The binder covers a patch of Transcription elongation factor 1 homolog, from Basidiomycota, where two cysteine-bearing loops and a short stretch of strand lie beside the C-terminal helix. The patch offers aromatic rings and small nonpolar side chains to pack against, along with polar groups for hydrogen bonds.

Target sequence: MGKRKKSTRTPGAGRKKMPPLDTVFTCLFCHHERAVSCKIDDKARIGYLSCKICGQNFSADTDTLSQPIDVYSQWIDACEDVADNY

Starting minibinder, 92 residues: SERLLRERAERVFSIVRKYLGEEKARELRQLYEEFMAASPEDDEPAFKFMAAIYIFREKIEGISEEDRQSMINLSMAVNRFQEMRKIAAANQ

This is the structural model for those sequences.
């Protein structure tokens, strides 16, 4: 079906040889730029995401290679998994 | 308030109907009704509704800024309403 057919990253906006710099992103729900902060608790292996404008929160399991942008990508995936039923 | 939330939702249903058709508008309304009927402590119906608003907004090519903002405003109102009713339920 279309449950996880799509990449969690925006195609064409990829990082070439640059280190990942962004830990703030546009909120999917309120669309405010630089409103969503992502961070990773390395000890707990949990990524956290919160929007300072609308208050939306999200968390997901991470691994030792995860970066803040990967938490954001997991959030997009979770939204798309819901919408695949529609 | 609940009245304001319904007003925002009806506006967005009209927007979705205009750009994506009656069937998609009915699908979104169904998710709204499920959200409103759900137990306050259950976050999933609110998440599903907000996610659907986001996905439908992304499907609309050429959406006006006013209509796009209306869809965003609804998603923000849904999140606030869910948080408020969870707090009210916890005080029981």
């Amino acid at each position: 079906m279309g449950k996880r057919k799509k990449s969690t990253r925006t195609p064409g906006a990829g990082r070439k040889k640059m280190p990942p710099l962004d830990t703030v992103f546009t909120c999917l729900f309120c669309h405010h730029e630089r409103a969503v902060s992502c961070k990773i608790d390395d000890k707990a292996r949990i990524g956290y995401l919160s929007c300072k404008i609308c208050g939306q929160n999200f968390s997901a399991d991470t691994d030792t290679l995860s970066q803040p942008i990967d938490v954001y990508s997991q959030w997009i995936d979770a939204c798309e998994d819901v919408a695949d039923n529609y | 308030s609940e009245r304001l939330l319904r007003e925002r939702a009806e506006r967005v249903f009209s927007i979705v109907r205009k750009y994506l058709g009656e069937e998609k508008a009915r699908e979104l309304r169904q998710l709204y009704e499920e959200f409103m009927a759900a137990s306050p402590e259950d976050d999933e119906p609110a998440f599903k509704f907000m996610a659907a608003i986001y996905i439908f907004r992304e499907k609309i090519e050429g959406i006006s800024e006013e209509d796009r903002q209306s869809m965003i405003n609804l998603s923000m109102a849904v999140n606030r309403f869910q948080e408020m009713r969870k707090i009210a339920a916890a005080n029981q």

Every structure and outcome here comes from prediction, and nothing has been measured.

At the start, the binder's helix 3 lies across target Leu28 and Phe29 and the target helix from Ala78 to Ala83. Binder helix 4 follows the target loops at Phe29, Cys30, His31 and Cys54, while helix 2 reaches the target's last residue, Tyr86. Each step makes one or more replacements in the best design so far, called the reference, and is compared with it.

The first step evaluates I72F, and this binder is predicted to bind more weakly than the reference. Binder Ile72, on helix 4, rests against target Cys30 and His31. With phenylalanine there, the binder cannot be placed reliably, so there are no new contacts to read. A rigid ring may fit this loop less well than a compact, branched side chain. Ile72 stays.

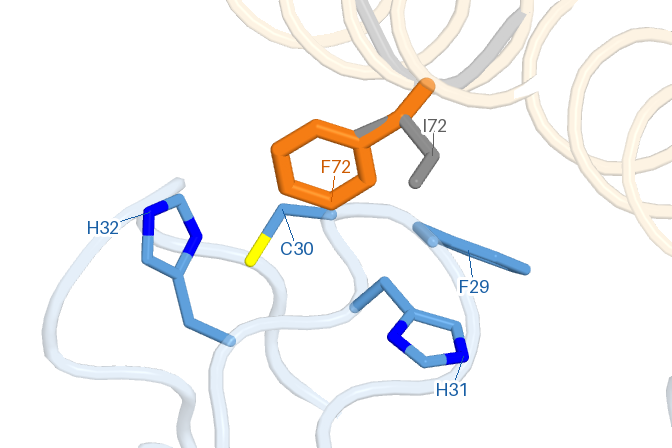
I72F laid onto the reference pose, with the old side chain gray, the new one orange, and target Phe29, Cys30, His31 and His32 blue. Dashes in these pictures mark polar contacts in a single prediction; only those that persist from model to model count as bonds in the text.

The binder is next altered by V78T, and its modelled grip on the target stays about as it was. Neither valine nor the similarly shaped threonine makes a lasting target contact from this helix 4 position. Binder Asn79 gains a hydrogen bond to the backbone of target Gly55 without evident benefit, and the replacement is not kept.

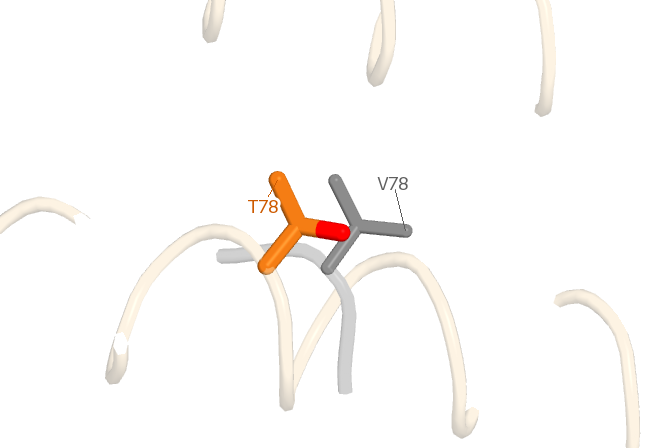
V78T, with no target residue near enough to be drawn.

If M50T is introduced, the predicted verdict for binding is essentially no change. On helix 3, binder Met50 lies against target Phe29, whereas threonine hydrogen-bonds to target Gln56. Elsewhere, binder Asn79 gains a hydrogen bond to the target backbone at Gly55, and binder Lys24 loses one at Tyr86. These trades plausibly cancel, and Met50 remains.

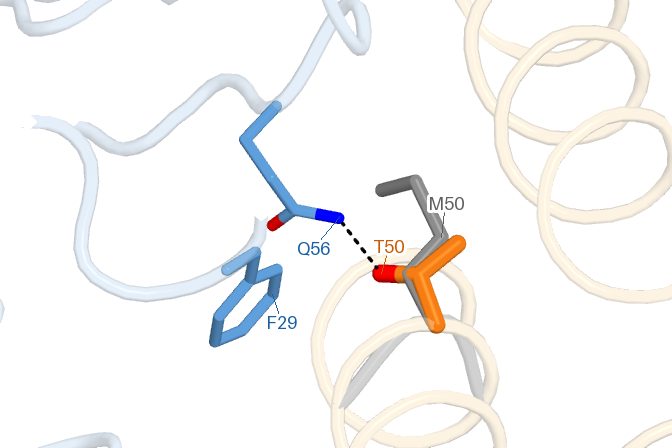
M50T beside target Phe29 and Gln56, with the old binder laid onto the new pose.

Under Y54A, the computed affinity moves upward. Binder Tyr54, on helix 3, contacts target Leu28 and Phe29, while alanine touches only Phe29. Losing a contact does not itself explain a gain, but one inference is that a small side chain lets the helix settle more comfortably against the loop. The Y54A design becomes the reference.

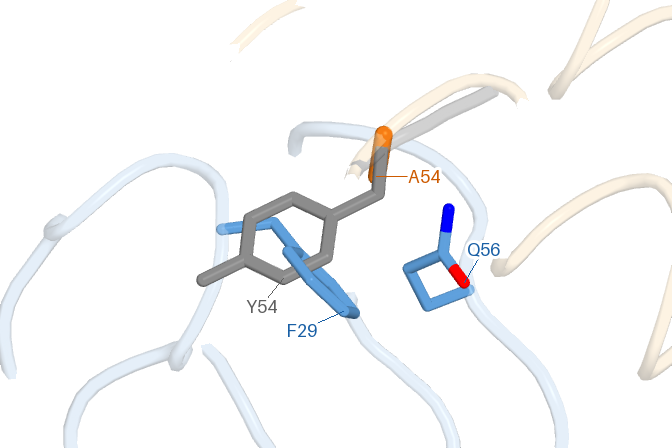
Y54A beside target Phe29 and Gln56, with the old binder laid onto the new pose.

Introduce F56W and what you get is a predicted decline in binding. Binder Phe56, on helix 3, packs against target Tyr86, but the larger tryptophan only grazes target Ala83. Other contacts rearrange, and binder Arg57 loses its hydrogen bond to the backbone of target Phe29. In this setting the losses seem to outweigh new packing by the binder's Phe47, Ile55 and Ile72. The reference stands.

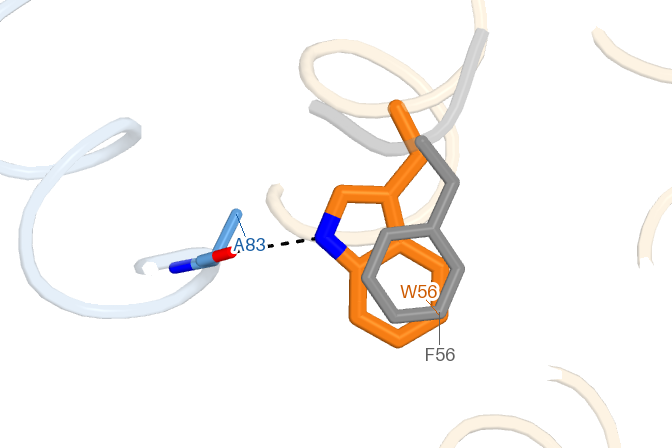
F56W near target Ala83, with the old binder laid onto the new pose.

The A51W variant is expected to bind the target far less avidly than the reference. Binder Ala51 points from helix 3 at target Cys79 and Val82, and with tryptophan no dependable complex emerges. Where two helices approach closely, a methyl group may be all that fits, so a double ring would push them apart. Ala51 is retained.

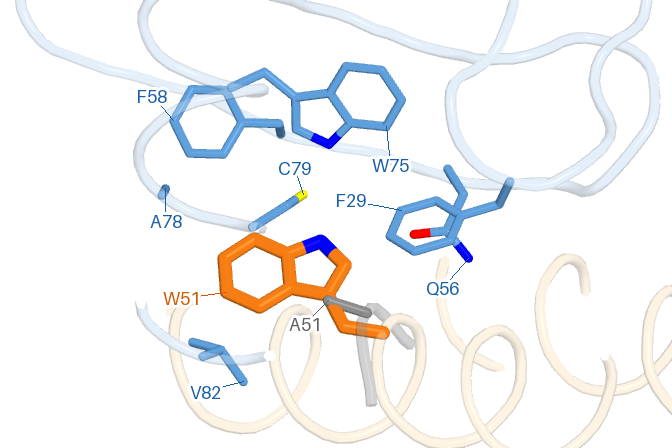
A51W among target Phe29, Trp75, Ala78, Cys79 and Val82.

Evaluated with A54D, F56Y and E83M together, the binder is predicted to bind far more weakly than the reference. Beforehand, its Ala54 contacts target Phe29, its Phe56 meets target Tyr86, and its Glu83, on helix 4, brushes target Asn57. Afterwards its placement is uncertain. Burying a charged aspartate against an aromatic ring could be costly, but the three effects cannot be separated. None is kept.

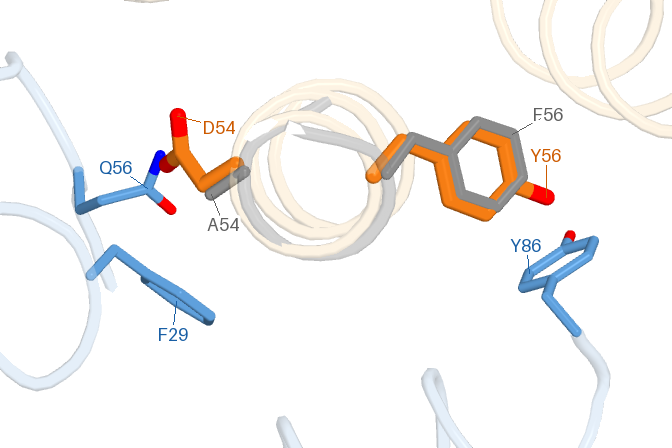
A54D and F56Y laid onto the reference pose, with target Phe29, Gln56 and Tyr86.

Helix 3 is altered by F47L, F56I and E58Q, and the binder's predicted grip is greatly loosened. In the reference, binder Phe47 lies against target Phe58, Ala78 and Cys79, binder Phe56 contacts target Tyr86, and binder Glu58 hydrogen-bonds to target His31. The variant has no trustworthy bound arrangement. Removing two rings and a charge may weaken several footholds at once, and the set is dropped.

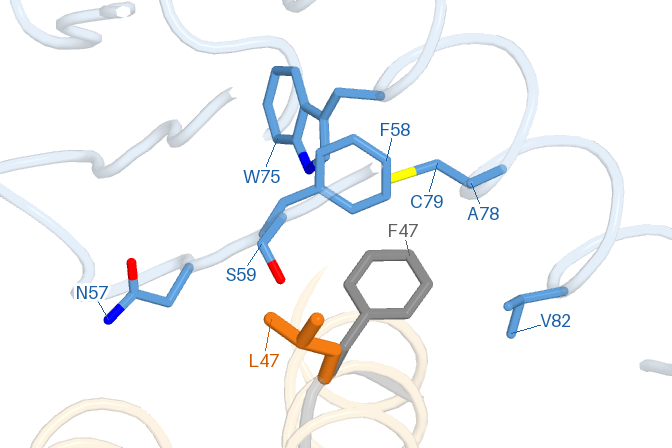
F47L laid onto the reference pose, near target Phe58, Trp75, Ala78, Cys79 and Val82.

If A52T is introduced, the computed verdict for binding is impairment. Binder Ala52, on helix 3, skims target Val82, and threonine skims both Val82 and Ala83. The binder's Lys48 and Ile55 gain contacts, but its Phe47 leaves target Phe58 and its Asn79 loses a hydrogen bond to target Asn57. These mixed changes do not clearly explain the decline. The reference is unchanged.

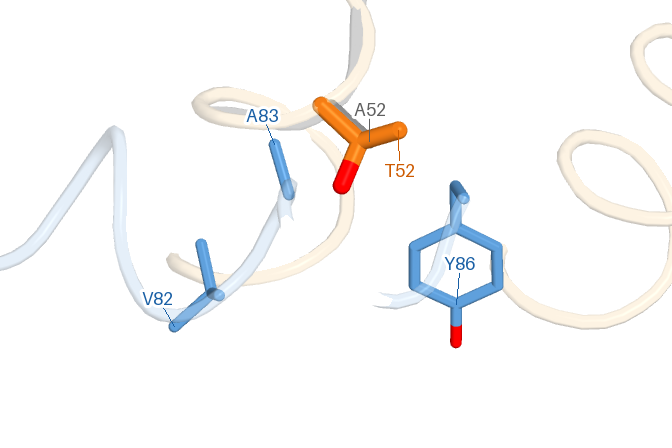
A52T near target Val82, Ala83 and Tyr86, with the old binder laid onto the new pose.

Under A52T, F56W and S75I together, the predicted affinity moves upward. On helix 4, binder Ser75 only grazes target Cys54 and Gln56, whereas isoleucine lays a nonpolar surface against target Phe29. Binder Thr52 now presses on target Ala83, and Trp56 trades target Tyr86 for a light touch on that same alanine. The binder's Lys24 and Glu27 also let go of target Tyr86.

A52T and F56W each fare worse alone, so either Ile75 outweighs them or the replacements work differently in combination. Without S75I on its own, the question stays open. All three enter the reference.

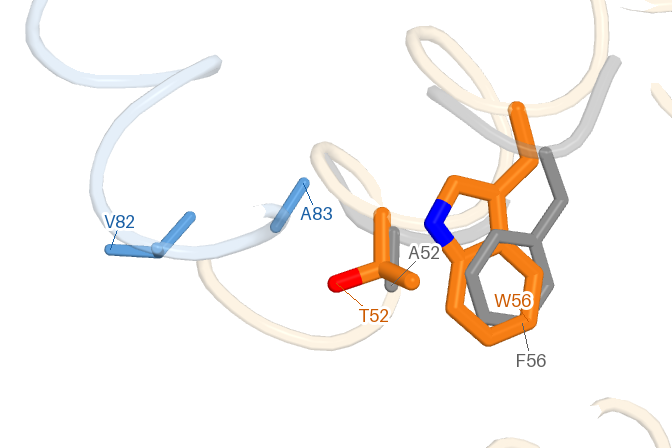
F56W and A52T near target Val82 and Ala83, with the old binder laid onto the new pose.

Introduce E27N, T52L and A54R and you get a steep decline in modelled binding. Binder Asn27 and Leu52 both reach target Tyr86. Binder Arg54 keeps alanine's contacts with target Leu28 and Phe29 and adds a hydrogen bond to the Leu28 backbone. However, binder Arg68 loses its bond to target His31, and binder Ile72 leaves target Cys30. The long arginine may disturb the fit along this loop, though no replacement is isolated here. The set is discarded.

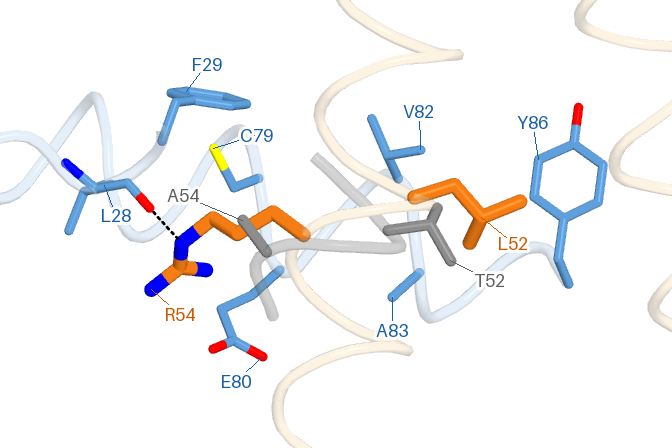
A54R and T52L with target Leu28, Phe29, Ala83 and Tyr86.

The next step evaluates N79Q, and this binder is computed to bind more strongly than the reference. Binder Asn79, on helix 4, hydrogen-bonds to target Gln56 and the backbone of target Cys54. Glutamine keeps the Gln56 bond and shifts the backbone bond to target Gly55, against which it also packs. Binder Met76 picks up target Ile53. The extra methylene probably helps the amide reach the strand, and N79Q is carried forward.

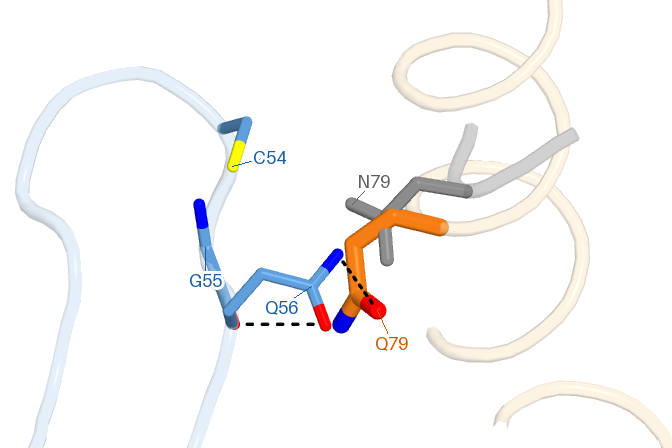
N79Q beside target Cys54, Gly55 and Gln56.

The binder is then altered by Q79Y, and its predicted grip is sharply loosened. Tyrosine lies against target Cys54 and Gly55 but makes neither of glutamine's hydrogen bonds. Binder Phe47 also parts from target Ala78, and binder Met50 from target Gln56. This strand appears to need a well-placed amide, for which a bulky ring is a poor substitute. Gln79 stays.

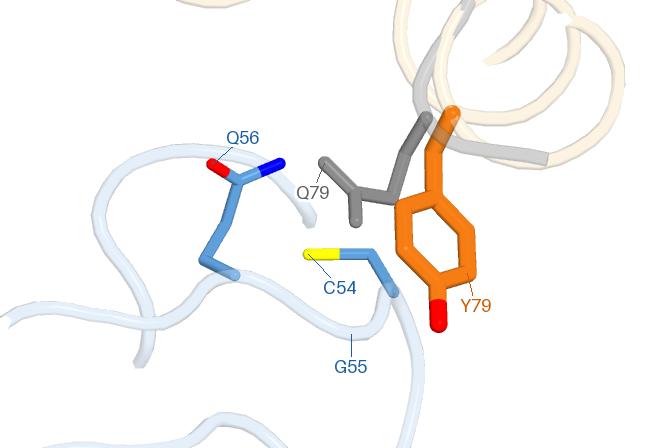
Q79Y beside target Cys54, Gly55 and Gln56.

If E27N is introduced alone, the predicted verdict for binding is improvement. Binder Glu27, on helix 2, has no lasting target contact, whereas asparagine hydrogen-bonds to the backbone of target Tyr86. Binder Leu31 also meets that tyrosine, while binder Met76 leaves target Ile53. A neutral amide can donate a hydrogen bond and may suit the target's acidic tail better than a carboxylate does. E27N joins the reference, and its effect here suggests that the earlier combination suffers from T52L, A54R or both.

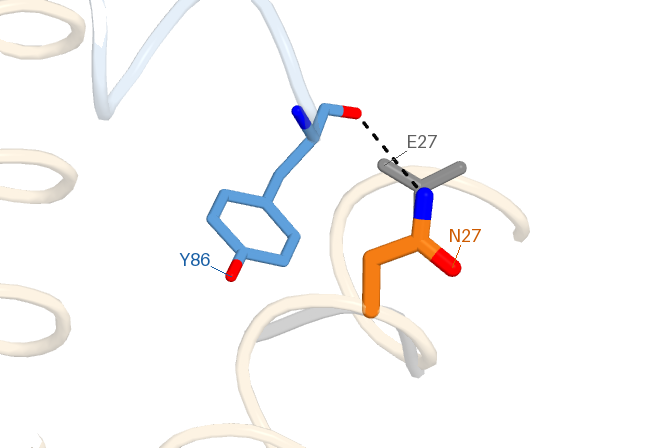
E27N beside target Tyr86.

Under M76F, the computed affinity hardly moves. Binder Met76, on helix 4, covers target Cys30 and Cys54, and phenylalanine keeps both while adding target Ile53. Target His31 gains packing from binder Glu58 and loses it from binder Ile72. Either large nonpolar side chain seems able to cover the cysteines, and Met76 is retained.

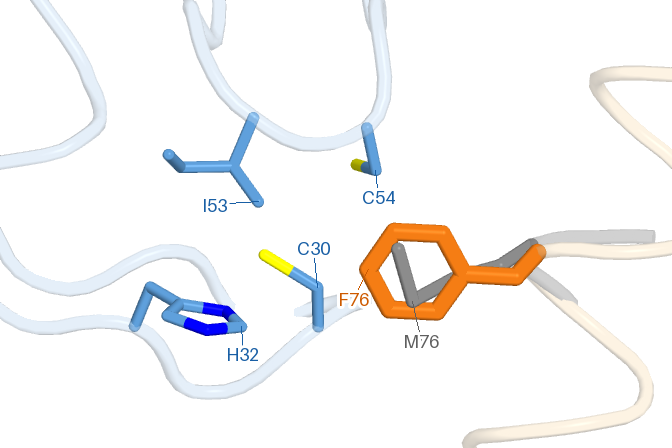
M76F among target Cys30, His32, Ile53 and Cys54.

Introduce I55Q, M76I and E83D and the result is a large predicted decline in binding. Binder Ile55, on helix 3, bridges target Leu28 and the target helix at Cys79, Glu80 and Ala83, but glutamine holds only the helix. Binder Ile76 merely grazes target Cys54, and Asp83 loses glutamate's faint touch on target Gly55. Contacts from the binder's Asn27, Thr52 and Ala54 also lapse. Thinner nonpolar packing is a plausible cause, though no single replacement can be blamed. None is kept.

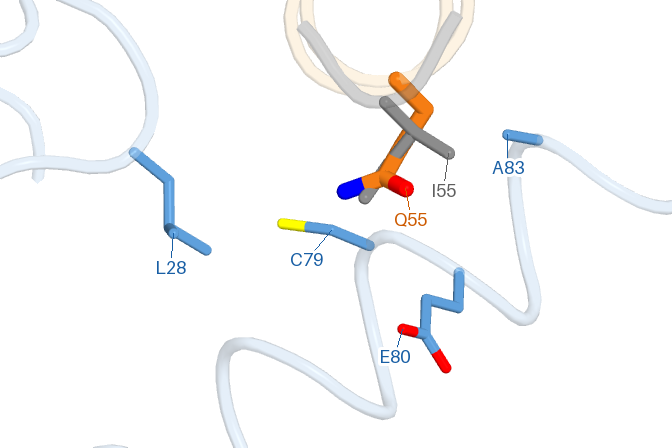
I55Q among target Leu28, Cys79, Glu80 and Ala83.

The I72Y variant is expected to bind less avidly than the reference. Tyrosine keeps isoleucine's contact with target His31 and adds a hydrogen bond to it, but gives up target Cys30. Binder Met50 also loses target Gln56. Together with I72F, this suggests that an aromatic ring is a poor shape for the site, even when it brings a hydrogen bond. Ile72 remains.

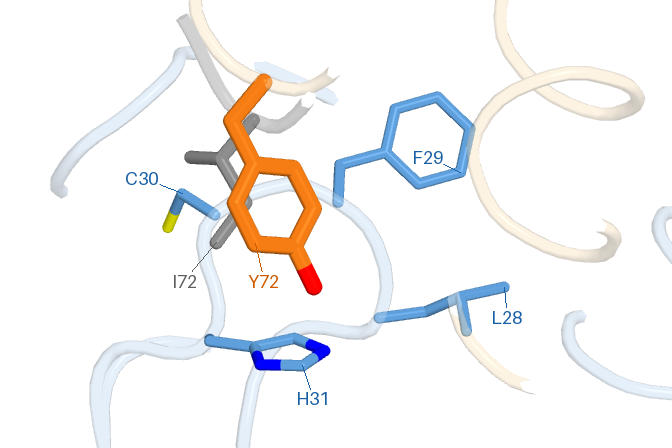
I72Y beside target Leu28, Phe29, Cys30 and His31.

Evaluated with F47L, T52I and I55V, the binder is predicted to bind more weakly than the reference. Its Leu47 gives up phenylalanine's packing on target Cys79 and Val82 and only brushes target Gln56, while its Val55 falls short of target Leu28. Binder Ile52 spreads from target Ala83 onto Val82 and Tyr86. That tyrosine gains binder Lys48 but loses binder Lys24 and Asn27. The lost contacts may outweigh the new ones, though individual effects are unresolved. The reference stands.

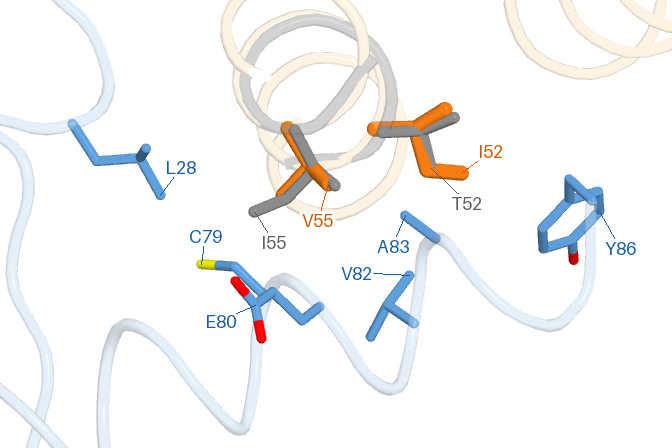
I55V and T52I with target Leu28, Cys79, Glu80, Val82, Ala83 and Tyr86.

The best design overall carries E27N, A52T, Y54A, F56W, S75I and N79Q. It is predicted to bind far better than the start, with a confidently modelled interface.

Final sequence: SERLLRERAERVFSIVRKYLGEEKARNLRQLYEEFMAASPEDDEPAFKFMATIAIWREKIEGISEEDRQSMINLIMAVQRFQEMRKIAAANQ

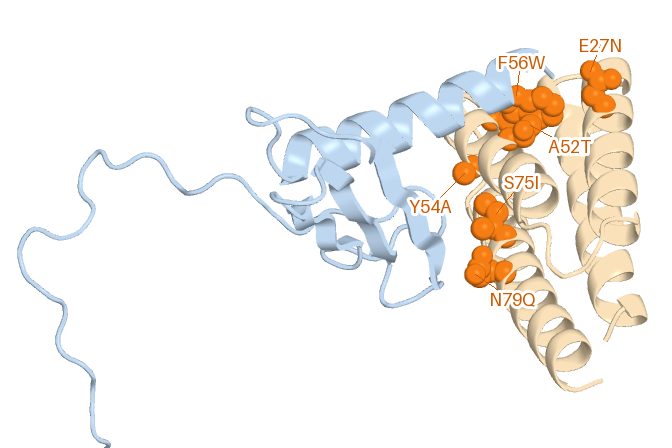
The whole final complex, with the target pale blue, the binder pale orange, and side chains that differ from the start as orange spheres.

The predictions favor a binder with a closely fitted nonpolar center over target Leu28, Phe29 and the C-terminal helix. On binder helix 3, that means small alanines at 51 and 54, flanked by Phe47 and Ile55, although the last two are varied only in combinations. On helix 4, it means branched Ile72 against target Cys30 and His31, and methionine or phenylalanine at 76 over the loop cysteines. Binder Ile75, against target Phe29, is favored as part of a set with Thr52 and Trp56.

Around this center, the predictions favor neutral amides that reach the target backbone: binder Gln79 at target Gly55 and binder Asn27 at target Tyr86. The binder's Arg57, Glu58 and Arg68 add hydrogen bonds to target His31, while its positions 50 and 78 tolerate threonine. The changes to avoid are bulk at binder position 51, aromatic rings at 54, 72 or 79 and, less certainly, charge at 54 or smaller or more polar side chains at 47 and 55.